The starting design was a nanobody set against a PaaI family thioesterase from Hwanghaeella grinnelliae, meeting mostly loops on its surface. All structures and binding effects described here were computed, not measured.

Target sequence: MEADKEPLDGSLYPYQELLGYEIAEWEQGRCRVTMPIRDCHTNRHGIPHGGVYASLLDTAMGFAGSYSPPGEEKRFAMTLSLTTNFLSRPKGLVLQAEANVNGGGRNTFFCEGSIVDETGEVIATGIGTFRLRRSKSA

Starting nanobody: QVQLVEYGGGSVQAGGYLRLSCVASGSDVRLPRLGWYRQAPGKERELVASINRRGNTYYADSVKGRFTISRDNAKNTVYLQMNSLKPEDTAVYYCAAVENSPYGKLYWGQGTQVTVSS

Predicted structure:
């Protein structure tokens, strides 16, 4: 549901705490999320589940379209659709999801995104559609 | 918190071998993934090999067939056996590990120098 990094004091909200990702870069129309691969992310062979990739892409896309600079109205995103392709397994230790807004209107935005590891291996790609809300509970 | 200490670096002639080890200690040493990275002067740090807790491995193309990563979970140690060493393998080698905690980070050792002379 919510893609904003709600607490700016560095505290984690529950899904972020569960997965263990961090927002590495966040600016208007773009977000980069990083996450070290841990046991809770993987199947019995140590390979991350597709749902983990979808969660990272959803998070990065929602943040990309809901950038809330300090002193301005808070924004947040609701996911309407998310489509993912799973291309490869990670070679390294850390996943990086990067998302960019590539279209939208006043209350809706569209994103594309990808996950790579630190070797540059492309792990997953996706597109998503989001509803943008401001200053209010949704 | 995890601490990593590398051992086994040194100088060898081309064609030689070295075995690096990295001992993990700290509050949670159930490490999902471990890796060896290297950084030559003036170059970016690169992944050399990685291993997950199940023993699945990856190797960079430049070292495949010559280097072997392995881990001993009981001793919280990861190894890098380096055979058929070449001058281009000269670098500082770093052990890296992922902590199995939601607040966990990627942790790095201090590095150990490997020098391969022709």
């Amino acid at each position: 549901m919510e893609a904003d990094k709600e607490p700016l004091d560095g505290s984690l909200y529950p899904y972020q705490e569960l997965l263990g990702y961090e927002i590495a870069e966040w600016e208007q129309g773009r977000c980069r999320v990083t996450m070290p691969i841990r046991d809770c992310h993987t199947n019995r062979h140590g390979i991350p589940h597709g749902g983990v990739y979808a969660s990272l892409l959803d998070t990065a896309m929602g943040f990309a379209g809901s950038y809330s600079p300090p002193g301005e109205e808070k924004r947040f995103a609701m996911t309407l659709s998310l489509t993912t392709n799973f291309l490869s397994r990670p070679k390294g230790l850390v996943l990086q999801a990067e998302a960019n807004v590539n279209g939208g209107g006043r209350n809706t935005f569209f994103c594309e995104g990808s996950i790579v590891d630190e070797t540059g291996e492309v792990i997953a790609t996706g597109i998503g559609t989001f509803r943008l809300r401001r200053s209010k509970s949704a | 918190q995890v601490q990593l200490v590398e051992y086994g670096g040194g100088s060898v002639q081309a064609g030689g071998y070295l075995r690096l080890s990295c001992v993990a200690s700290g509050s949670d040493v159930r490490l999902p993934r471990l890796g060896w990275y290297r950084q030559a002067p003036g170059k970016e740090r690169e992944l050399v090999a990685s291993i997950n807790r199940r023993g699945n491995t990856y190797y960079a193309d430049s070292v495949k067939g010559r280097f072997t990563i392995s881990r001993d979970n009981a001793k919280n140690t990861v190894y890098l056996q380096m055979n058929s060493l070449k001058p281009e393998d000269t670098a500082v080698y770093y052990c890296a590990a992922v902590e199995n905690s939601p607040y966990g980070k990627l942790y790095w050792g201090q590095g150990t120098q490997v020098t391969v002379s022709s």

Residues are numbered sequentially along each chain, not by an antibody scheme. CDR1 lay against target I37, R38 and L93, while CDR2 reached target D39, the R44–H45 backbone and K91. CDR3 stretched from target E17 across R38 and D39 to L93 and V94, and the framework met target E118 and T119.

The first variant, P32D, changed a CDR1 proline that rested against target R38. It looked like an improvement in the model and became the current lead. The aspartate kept that contact and hydrogen-bonded to the backbone of target D39. Binder R53 and N100 lost their bonds to D39, while binder R54 gained one to the target N43 backbone. A short polar side chain seemed to suit this loop edge.

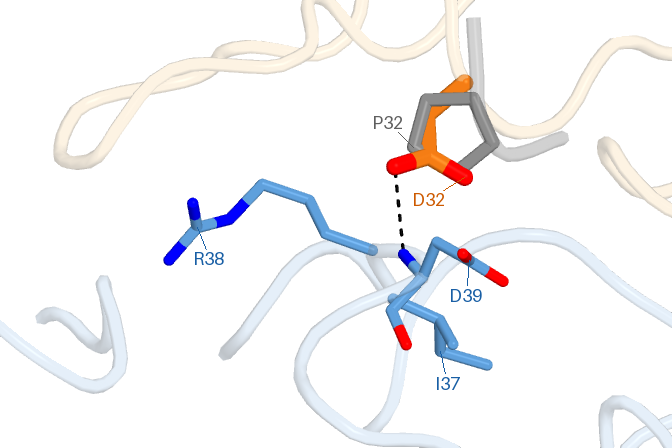
P32D beside target I37, R38 and D39, with the old side chain gray, the new one orange and the target's residues blue. Here and below, any dashes link polar atoms that lie close in one sampled model; some don't hold up in repeat predictions, and the text doesn't count them.

P102R replaced a CDR3 proline that only grazed target E17, G20 and R38. Predicted binding was comparable, so the lead stayed. The arginine formed a salt bridge with target E17, but binder Y103 lost its hydrogen bond to that glutamate, perhaps an even trade.

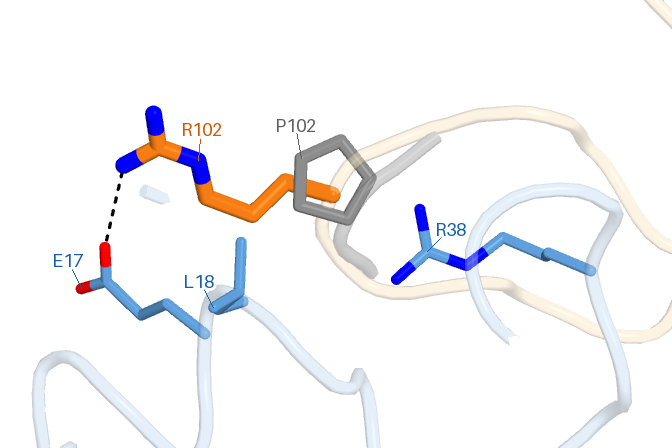
P102R with target E17, L18 and R38.

Y58H altered a CDR2 tyrosine lying against target K91. Per the model, recognition was probably unchanged, and the change was not kept. Histidine made the same contact, suggesting that a smaller ring could serve.

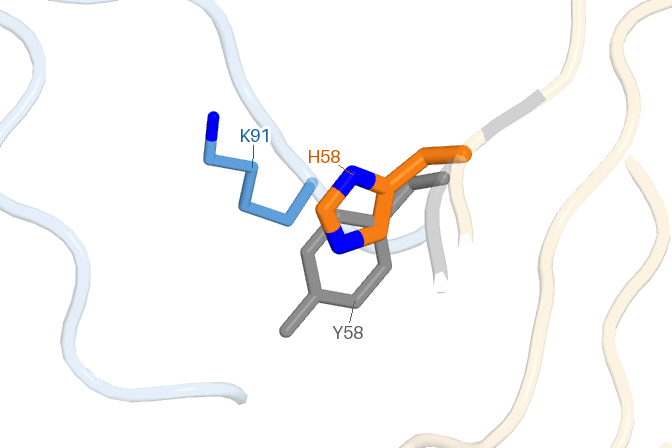
Y58H with target K91.

D32L exchanged the aspartate that touched target R38 and bonded to the D39 backbone. This variant was expected to bind far more weakly than the current lead. Leucine found no stable contact, and binder R54 lost its links to target D39 and N43. A side chain unable to hydrogen-bond apparently could not hold this arrangement together.

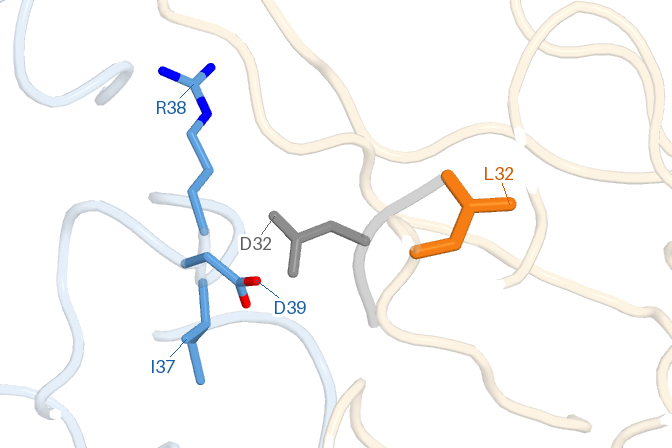
D32L with target I37, R38 and D39.

D32Y put an aromatic ring at the same spot beside target R38 and D39. It too was predicted to make binding much weaker. Tyrosine made no lasting contact, and binder R54 lost the same links. Since tyrosine can hydrogen-bond, small size or negative charge probably mattered as well.

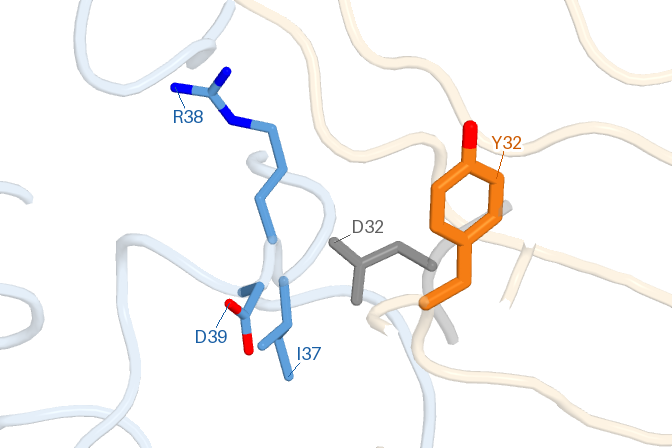
D32Y with target I37, R38 and D39.

R33G+N52I+V98K changed a residue in each CDR. Binder R33 had lain against target I37 and L93, both R33 and N52 had bonded to the target G46 backbone, and V98 had touched target P36 and L93. Modelled binding was far worse, and the nanobody could not be placed reliably. Lost hydrogen bonds or a charge on a nonpolar patch could explain this, but no single change could be blamed.

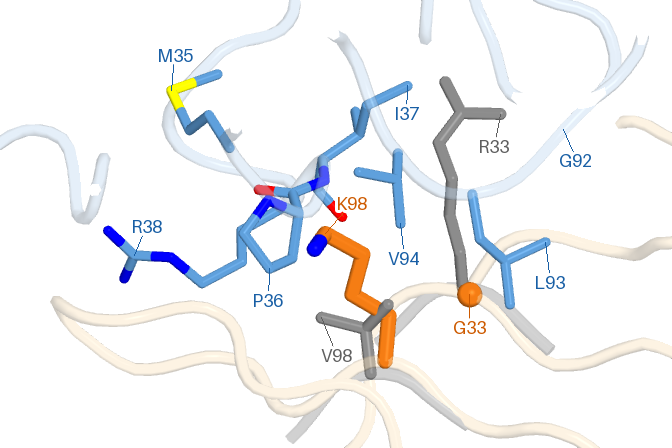
V98K and R33G laid onto the earlier design's pose, with target P36, I37, R38 and L93 among the residues drawn.

N52D+N100S+Y103G altered the binder asparagine bonded to target G46, another that skimmed target R38, and a tyrosine that touched target L12 and bonded to E17. In the prediction this looked like a step forward, and it became the current lead. D52 and G103 made only glancing contact, while the S100 backbone bonded to target R38. Binder R33 gained a bond to the target G92 backbone, and R54 met target H45. Smaller CDR3 side chains may have let the loops settle, though the credit belonged to the combination.

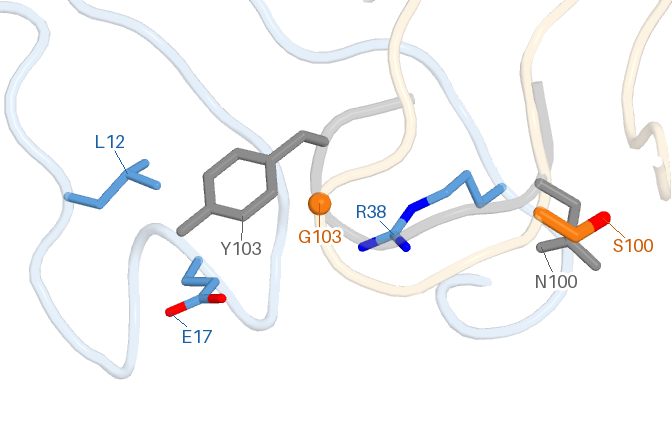
Y103G and N100S with target L12, E17 and R38.

R33F replaced the arginine that lay along target I37 and L93 and now bonded to the G46 and G92 backbones. Binding was predicted to be far poorer. Phenylalanine kept the nonpolar contacts but made neither hydrogen bond, which suggested that arginine's polar tip was essential to its role.

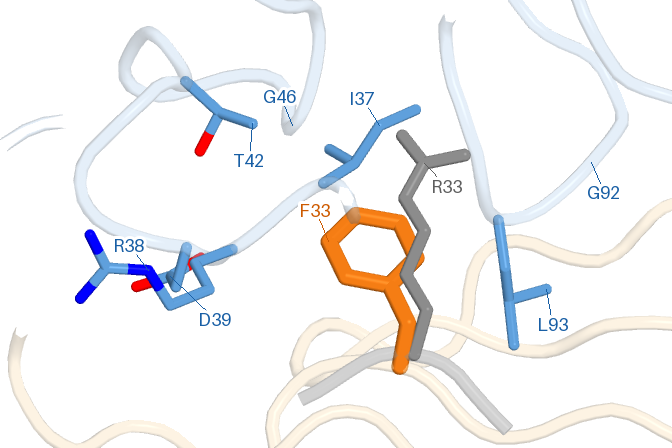
R33F with nearby target residues, including I37, G46, G92 and L93.

Y58D+S101W+L106G changed binder contacts with target K91 and T119, R38, and L93, respectively. Per the model, it probably impaired recognition severely. D58 gained a salt bridge with target R89, but W101 lost the backbone bond to R38 and G106 no longer reached L93. The new charge pair apparently could not offset such losses, though their separate costs were unknown.

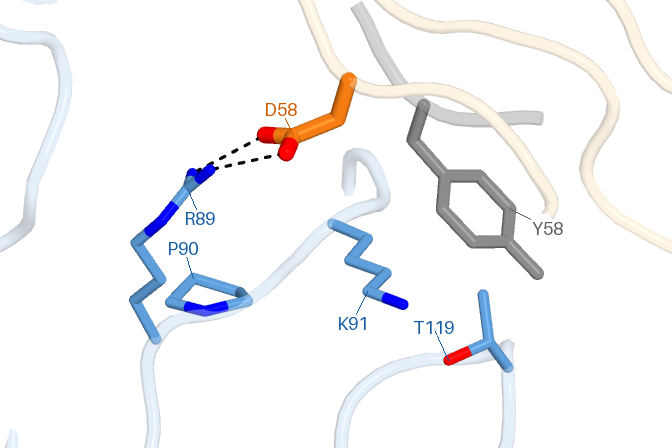
Y58D with target R89, P90, K91 and T119.

P102R was then tried on the current lead, where the proline brushed target E17 and R38. Expected binding was on par, and the lead stayed. This time the arginine made no stable contact, and binder S101 lost its bond to target R38. Position 102 seemed to contribute little in either setting.

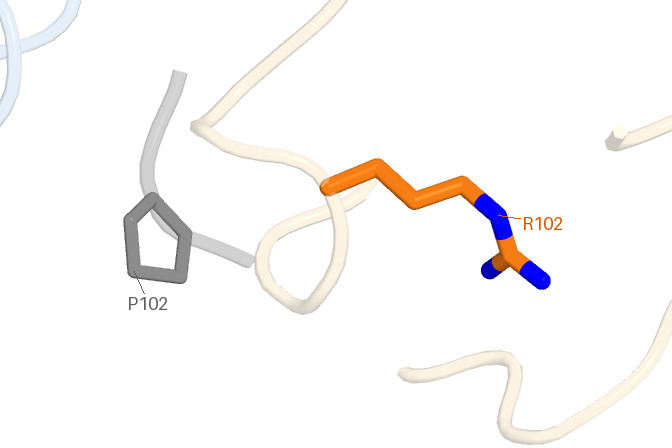
P102R, with the old binder laid onto the new pose and no target residue near enough to draw.

R33Y+R54S+G103D replaced binder R33, still bonded to target G46 and G92, and G103, which skimmed target E17 and R38. It also removed binder R54, which paired with target D39 and followed the N43–G46 loop. The changes were predicted to weaken binding greatly, and no trustworthy pose emerged. Losing R33 was a plausible cause given R33F, but the other changes may have contributed.

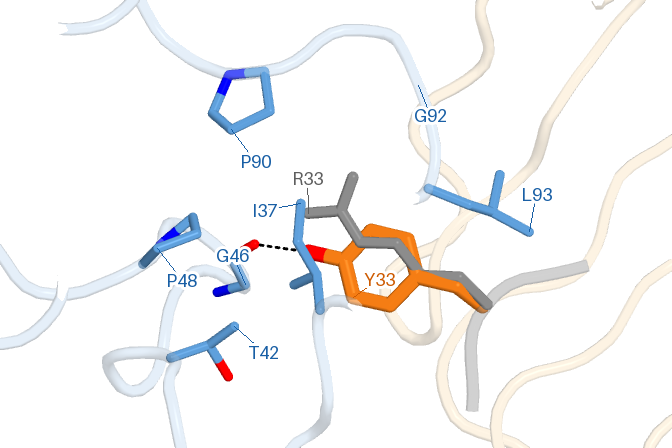
R33Y with nearby target residues, including I37, G46, G92 and L93.

L34M changed a CDR1 leucine in faint contact with target L93. The target was expected to be bound about as well as before, and the change was set aside. Methionine was equally peripheral, as might be expected of a conservative swap.

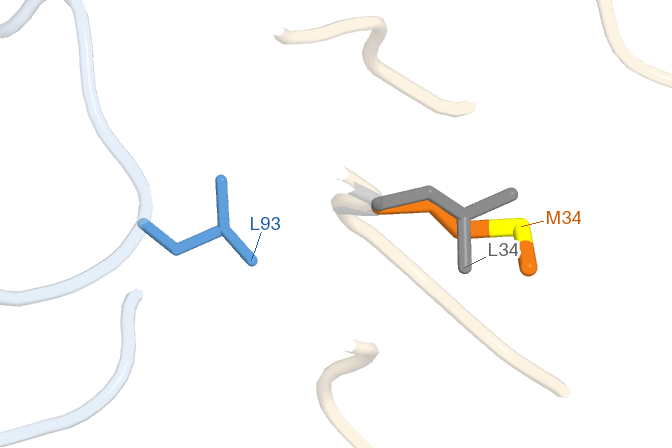
L34M with target L93.

D32I+R33I+P102L put nonpolar side chains in place of the CDR1 pair bonded to the target D39, G46 and G92 backbones, and of the proline near target E17. In the model it looked like a large step backward, with no dependable pose. This fitted the earlier single changes at 32 and 33, without isolating a cause.

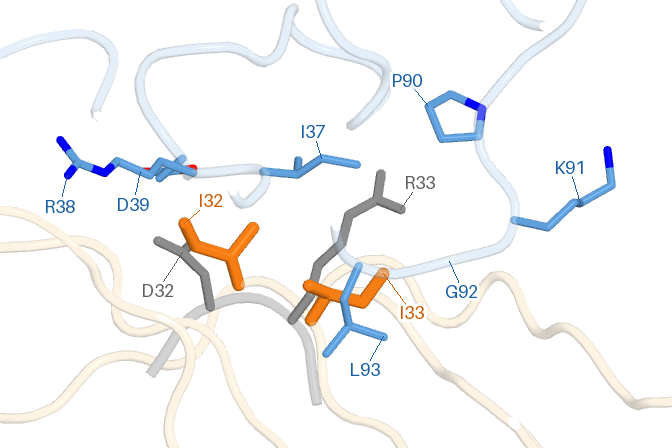
R33I and D32I with nearby target residues, including I37, R38, D39 and L93.

S50H enlarged a CDR2 serine that hydrogen-bonded to the target K91 backbone. Predicted binding was poorer. Histidine kept the bond and added contact with target G92 and L93, but binder R33 lost its bond to G92, and R54 its bonds to N43 and R44. The ring probably crowded its neighbors out of position.

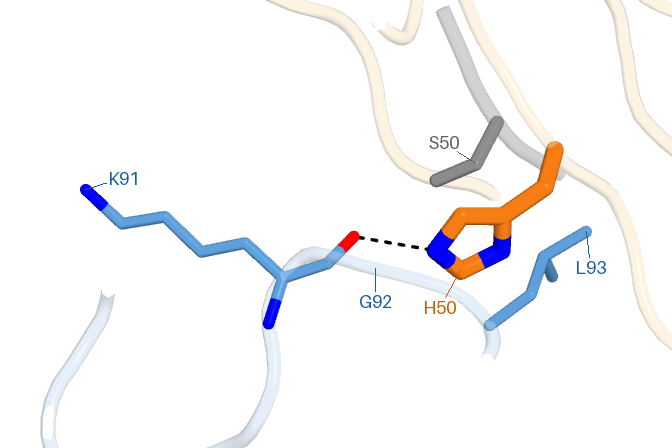
S50H with target K91, G92 and L93.

D32P+S100N+P102G restored two starting residues and removed the proline near target E17. Binder D32 had bonded to the target D39 backbone, and S100 to target R38. Per the model, recognition was probably impaired. N100 bonded to target D39 and binder R53 regained its salt bridge there, while R54 lost its links to D39, N43 and G46. This return toward the starting arrangement was consistent with the value of D32, though it did not isolate it.

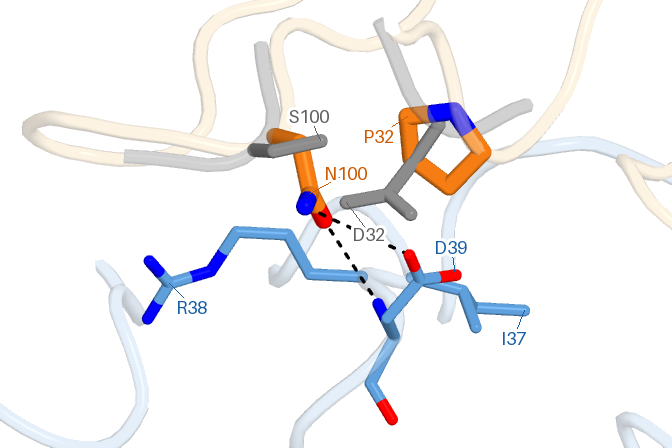
D32P and S100N with target I37, R38 and D39.

R54H replaced the arginine that paired with target D39 and bonded to the N43 and R44 backbones. Expected binding was on par with the current lead, which stayed. Histidine gave up the salt bridge but still lay along target R44–G46, bonding to the R44 and G46 backbones. Fitting this loop seemed to matter more than charge.

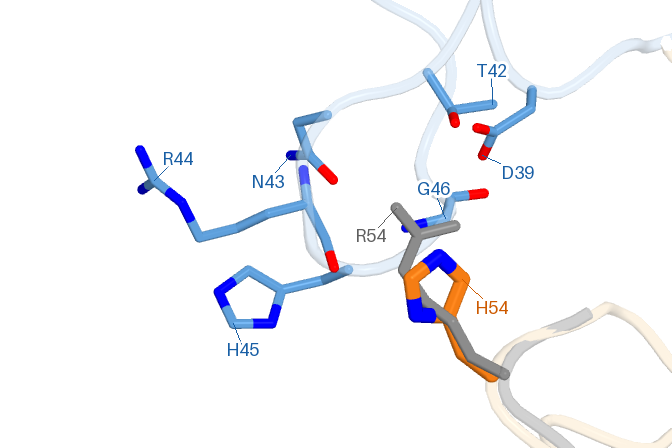
R54H with target D39 and the T42–G46 loop.

The best design overall was P32D+N52D+N100S+Y103G, predicted to bind far better than the start, with a confidently modelled interface.

Final nanobody: QVQLVEYGGGSVQAGGYLRLSCVASGSDVRLDRLGWYRQAPGKERELVASIDRRGNTYYADSVKGRFTISRDNAKNTVYLQMNSLKPEDTAVYYCAAVESSPGGKLYWGQGTQVTVSS

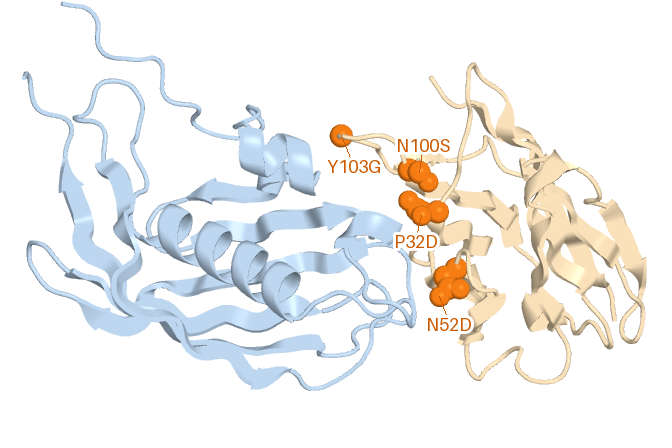
The final complex, with the target pale blue, the binder pale orange and side chains that differ from the start as orange spheres.

The predictions favored a binder that hydrogen-bonded to the backbone of this target's loops. In CDR1, that meant aspartate at 32, despite the like charge of target D39 nearby, and arginine at 33, lying across target I37 and L93 to reach G46 and G92. In CDR2, they favored a small serine at 50 and accepted arginine or histidine at 54. In CDR3, the preferred design bonded to target R38 through the backbones of S100 and S101 and covered target L93 with nonpolar V98 and L106, although these roles were not tested singly. Methionine at 34, histidine at 58 and arginine at 102 were tolerated without gain. The predictions argued against bulky or nonpolar side chains at 32, removing R33, crowding position 50, and counting on a new salt bridge to improve binding.